Designing a nanobody against a methionine–tRNA ligase

The binder covers a patch of strands and loops, bordered by a helix, on methionine–tRNA ligase from a Candidatus Lokiarchaeota archaeon. Leucine and valine side chains offer a nonpolar surface there, in the company of lysines and many acidic residues.

The target sequence, possibly a single domain of the enzyme: MSLKTPNNPTKFNGEFNIFFCLILSMNEKKEIISYGEFLKLDIRIGLVVEAESIPKSRNLIKVMVDLGEEEPRQILAGMAQFFKPEEFVGKKVVVLTNLKPRKMMGLWSKGMILAADVGNKPYLLSLPPEVKEEVPVGSIVR

The starting nanobody: EVQLVESGGGLVQAGGSLRLSCVASGIITRLDSMAWYRQPPGNERDWVATIIGRWIKYADSVKGRFTVSRDNAKNTLYLQMNSLEPEDTATYYCWDRDRNIWGQGTLVTVSS

The nonpolar surface includes target L47, V49 and V89. Target D66 leads into an acidic loop running from G68 to P72, and the helix carries K132, E133 and E134. Numbering is sequential along each chain, without an antibody scheme, and every substitution is in the binder. All structures, and the direction of every change in binding, are computed predictions that no measurement has confirmed. Each trial modifies the incumbent, the best design so far, and is compared with it.

1. L31Y and D32E change CDR1. L31 has no steady contact, while D32 sits near the like charge of target E133. The calculation favors the pair, which enters the incumbent. Y31 only grazes E133. E32 remains near that charge, but packs against target L47 and E133, makes a backbone hydrogen bond to E133, and forms salt bridges with target K92 and K132. Glutamate's extra reach may explain the gain, though the two substitutions are not tested separately.

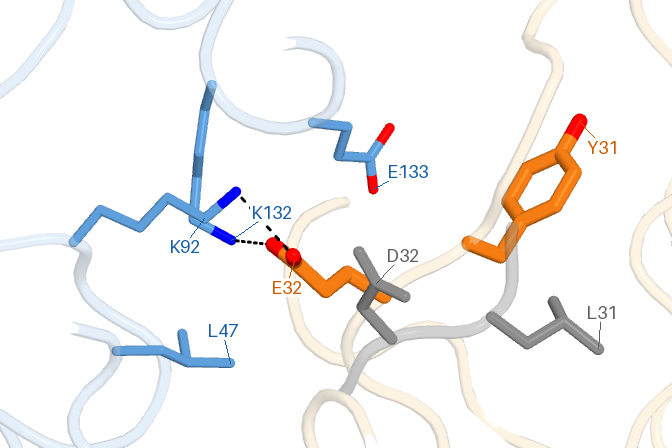
L31Y and D32E beside target L47, K92, K132 and E133, with old side chains gray, new ones orange and target residues blue. Throughout, dashed lines are the polar contacts of just the one model drawn; the description keeps to bonds found in a majority of the models.

2. Y31N and E32V replace the lightly touching tyrosine and the glutamate that pairs with the target lysines. This variant is disfavored by the calculation. N31 brushes target E133, and V32 scarcely reaches target G90. Valine cannot form salt bridges, a likely cost, although asparagine may also contribute.

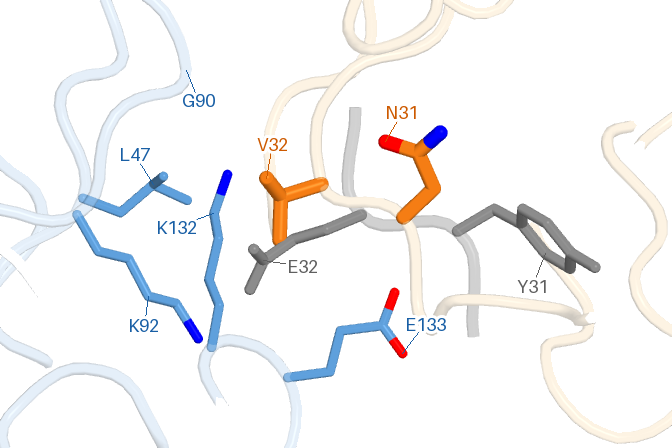
Y31N and E32V with target L47, G90, K92, K132 and E133.

3. S33W enlarges a serine that lightly touches target G90 and K132. The calculation disfavors it. No reliable pose emerges, so contacts cannot explain the result.

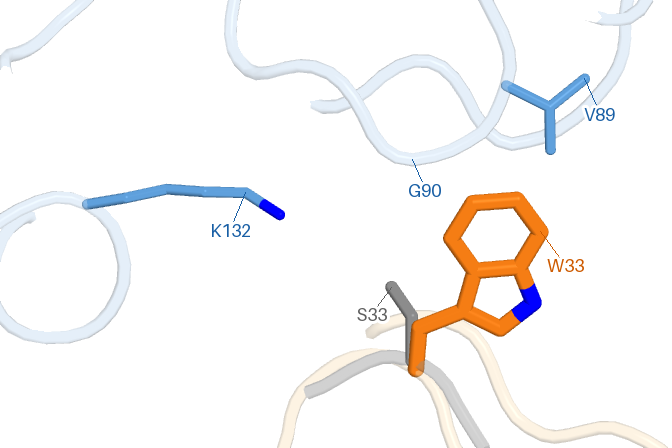
S33W with target V89, G90 and K132.

4. R54S and R97F remove two arginines. In CDR2, R54 forms a salt bridge with target D66 and a hydrogen bond to the E69 backbone; in CDR3, R97 rests on target V89 and bonds to its backbone. The pair is strongly disfavored, and the binder cannot be placed with confidence. Losing a positive charge beside the acidic loop is one plausible cause.

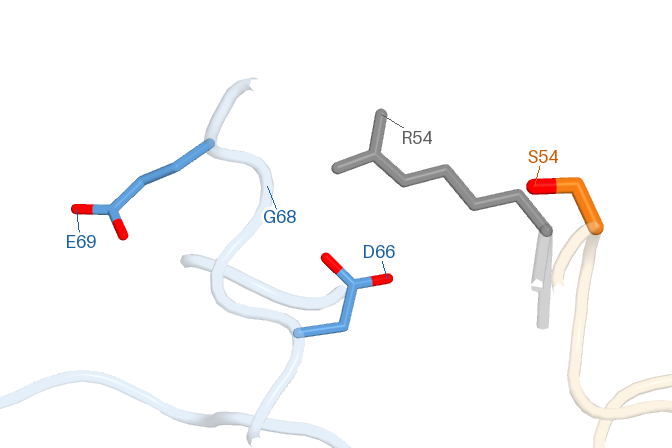
R54S with target D66, G68 and E69.

5. I52T and K57G alter CDR2, where I52 lies against target L47 and V49, and K57 forms a salt bridge with target E50. The calculation comes down heavily against this variant, and its pose is uncertain. Giving up nonpolar surface and a charge pair together probably removes useful support.

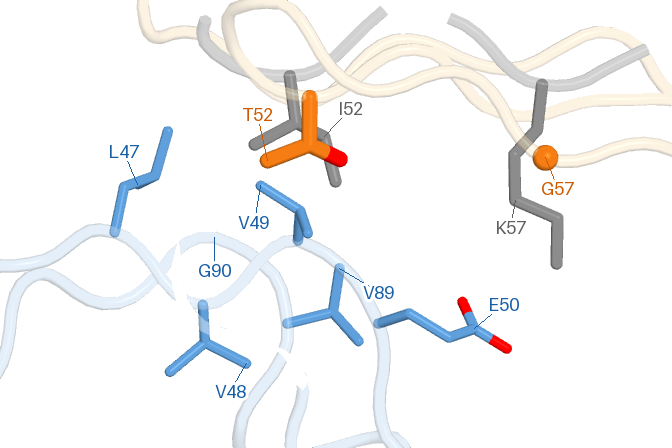
I52T and K57G with target L47, V49, E50 and V89.

6. W55Y exchanges aromatic rings in CDR2. W55 contacts target V49, D66, E71 and P72, with a hydrogen bond to D66. The calculation is essentially indifferent, and the incumbent keeps tryptophan. Y55 retains the packing against V49, D66 and P72, suggesting that the hydrogen bond and the E71 contact are dispensable.

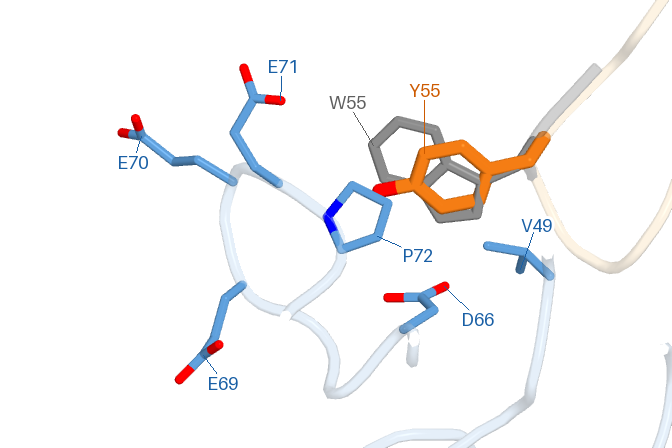
W55Y with target V49, D66, E71 and P72.

7. G53Y and R99Y replace a CDR2 glycine that grazes target L47 and a CDR3 arginine paired with target E133. The combination is disfavored. The binder shifts, with Y53 against target L47, D66 and V137, while Y99 finds no steady partner. Binder E32 loses its salt bridges, so the new packing seems too little to repay the lost charge pairs.

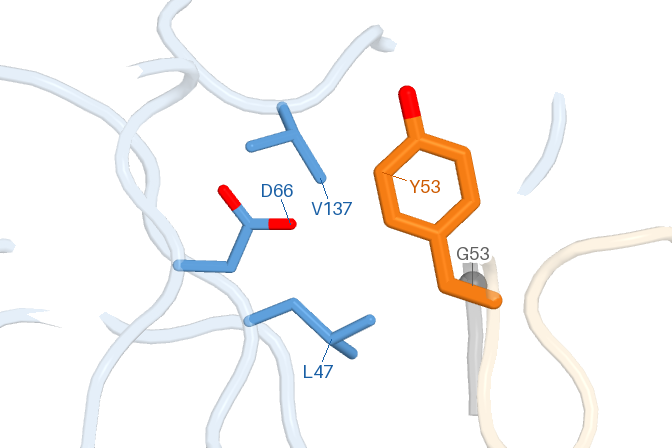
G53Y with target L47, D66 and V137.

8. E32R reverses the charge of the residue that bridges target K92 and K132 and lies against L47 and E133. The calculation disfavors the reversal. R32 hardly touches E133, and binder R99 loses its salt bridge to that residue. Pairing with the lysines apparently matters more here than relieving repulsion from E133.

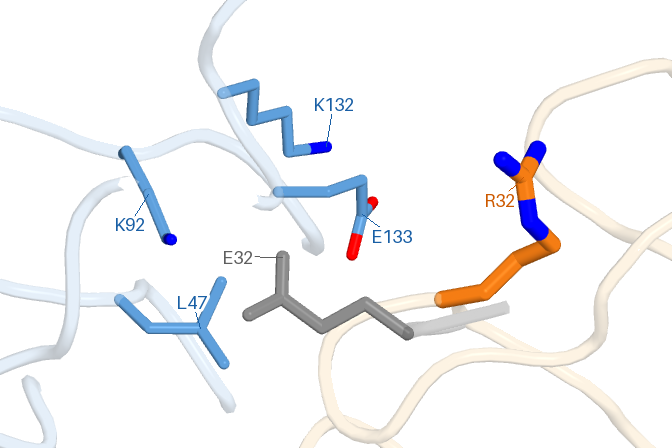
E32R with target L47, K92, K132 and E133.

9. R99K keeps the positive charge of the arginine that pairs with target E133. Lysine is disfavored by the calculation. Arginine's longer reach and broader hydrogen-bonding group may matter, but without a dependable pose this is conjecture.

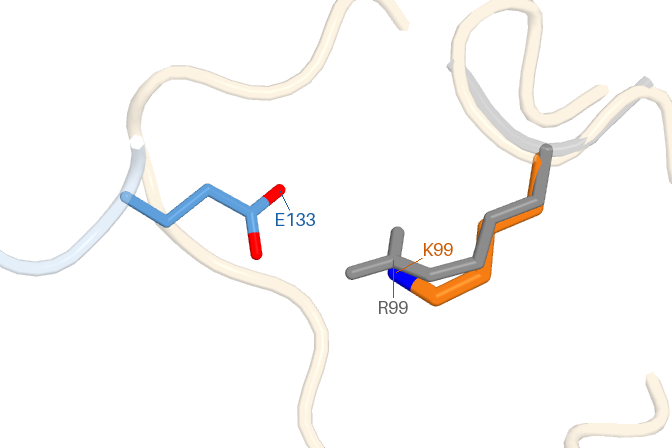
R99K near target E133, with the variant laid onto the earlier design's pose.

10. S33W now comes with R97P. S33 skims target G90 and K132, while R97 contacts target V89 and bonds to its backbone. Together they are favored by the calculation, and both are carried forward. W33 packs against V89 and G90, P97 has no steady contact, and binder E32 loses its bridge to K132. Since S33W alone is disfavored on the same incumbent, its effect depends on position 97. Perhaps removing arginine frees V89 for the indole ring, or proline reshapes CDR3.

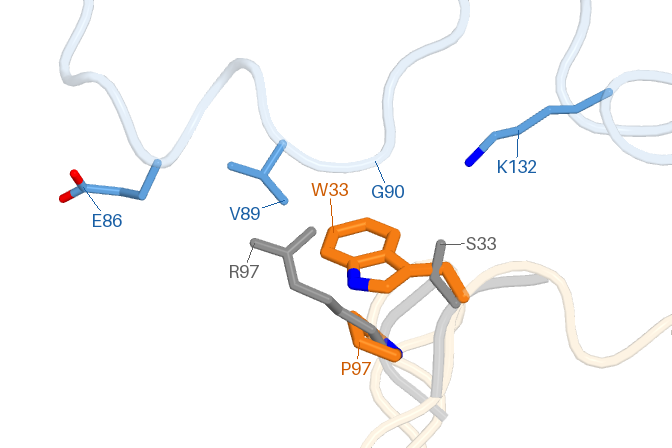
S33W and R97P with target E86, V89, G90 and K132.

11. I52L and G53R change adjacent residues: I52 covers target L47, V49 and V89, and G53 just reaches L47. The calculation disfavors them by a wide margin. In a shifted pose, L52 meets target V49, D66 and P72, while R53 pairs with D66 and bonds to the target's E69 backbone. Binder T29 and R30 lose hydrogen bonds to target E133, so the new contacts appear to come at the expense of CDR1.

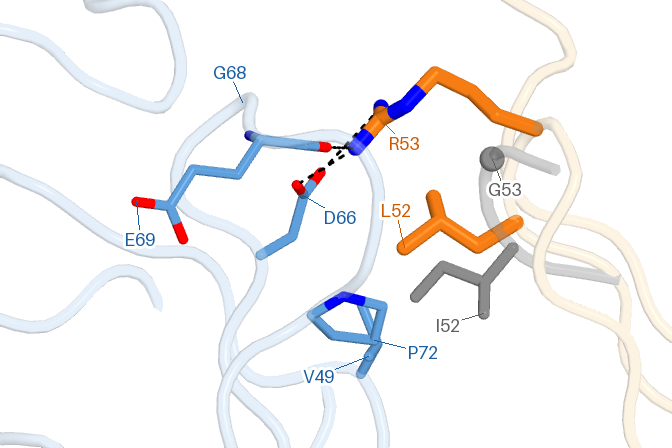
I52L and G53R with target V49, D66, E69 and P72, the old binder laid onto the new pose.

12. R30V and R54I put branched nonpolar residues in place of arginines. R30 lies against target E133 and makes a backbone hydrogen bond to it; R54 engages target D66 and the E69 backbone. The result is strongly disfavored. V30 barely reaches E133, and I54 packs against target D66, E71 and P72, with a backbone hydrogen bond to D66 but no salt bridge. Binder E32 and I52 also lose contact with target L47. Nonpolar packing seems a poor replacement for charge here, though neither substitution can be blamed alone.

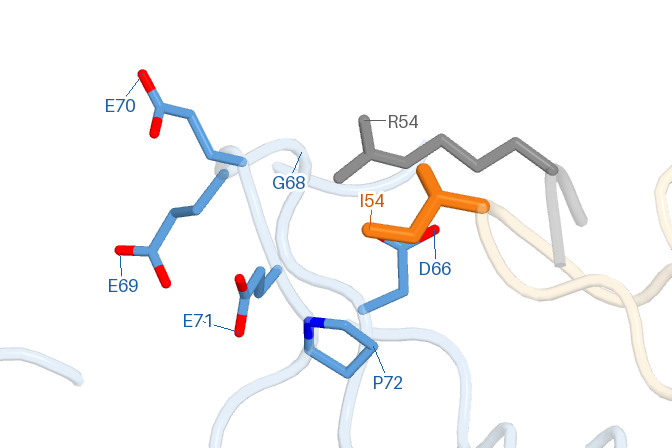
R54I with target D66, E69, E71 and P72.

13. W55Y returns, on an incumbent that now carries W33 and P97. W55 still touches target V49, D66, E71 and P72 and hydrogen-bonds to D66. This time the calculation favors tyrosine, and it is kept. Y55 packs only against D66 and P72, while binder E32 regains a backbone hydrogen bond to target E133 that was lost in trial 10. The smaller ring may let CDR1 settle; in trial 6 that bond was already present.

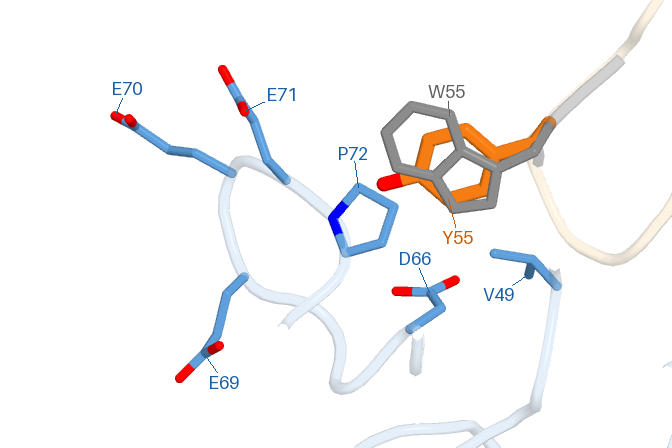
W55Y beside target V49, D66 and E69 to P72.

14. R30K and Y31F are conservative substitutions. R30 has packing and a backbone hydrogen bond with target E133, plus a salt bridge with target E134; Y31 grazes E133. The calculation shows no clear preference, so the incumbent stands. K30 keeps the E133 contacts and adds a bond to its backbone, possibly offsetting the lost salt bridge. F31 remains peripheral.

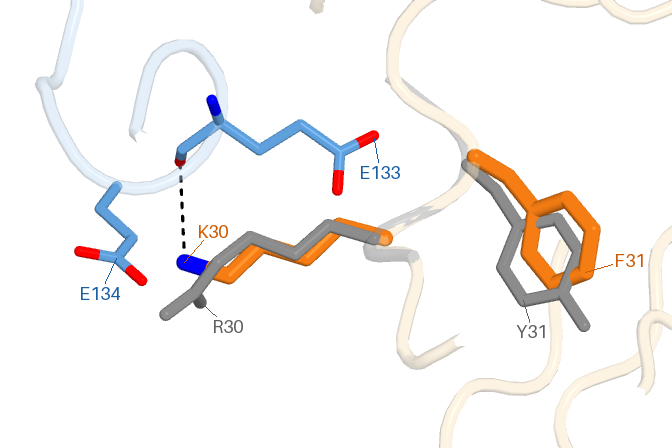
R30K and Y31F with target E133 and E134.

15. Y55H changes the ring resting on target D66 and P72. Histidine is disfavored by the calculation. H55 keeps that packing, adds target V49 and hydrogen-bonds to D66, so the contacts do not explain the outcome. A smaller, more polar ring may be costlier to bury.

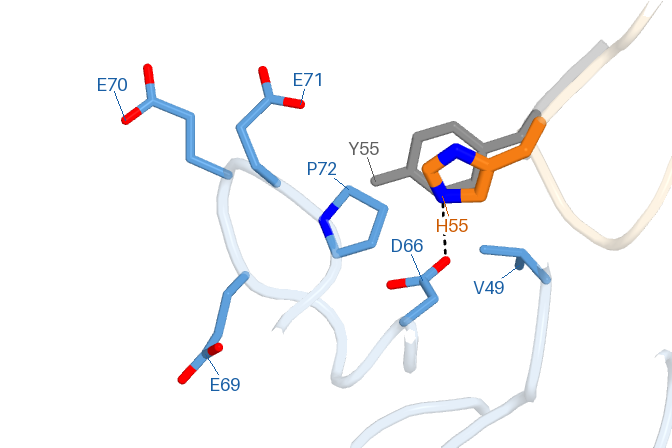
Y55H with target V49, D66 and P72.

The best design is the incumbent from trial 13, carrying L31Y, D32E, S33W, W55Y and R97P. The calculation strongly favors it over the start, and its predicted interface is moderately confident.

Its sequence: EVQLVESGGGLVQAGGSLRLSCVASGIITRYEWMAWYRQPPGNERDWVATIIGRYIKYADSVKGRFTVSRDNAKNTLYLQMNSLEPEDTATYYCWDPDRNIWGQGTLVTVSS

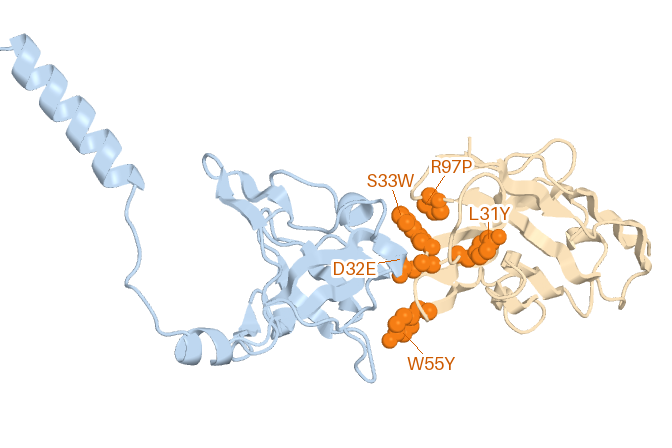
The final complex, with the target pale blue, the binder pale orange and side chains that differ from the start as orange spheres.

Against this target, the predictions favor nonpolar packing flanked by matched charges. Binder I52 covers target L47 and V49, and W33 covers target V89 and G90, though that tryptophan is favored only alongside P97. Binder position 55 suits a large aromatic ring against target D66 and P72, preferably tyrosine in the final setting. Acidic binder residues E32 and D98 meet target K92 and K132, while basic R30, R54 and K57 meet target E134, D66 and E50, respectively. CDR1 also hydrogen-bonds to target E133, and tolerates K30 with F31.

The predictions argue against arginine at binder position 32, histidine at 55 and, where tested, lysine at 99. They also disfavor the paired substitutions that remove binder R54, replace I52, or put a bulky residue at 53 and shift the pose.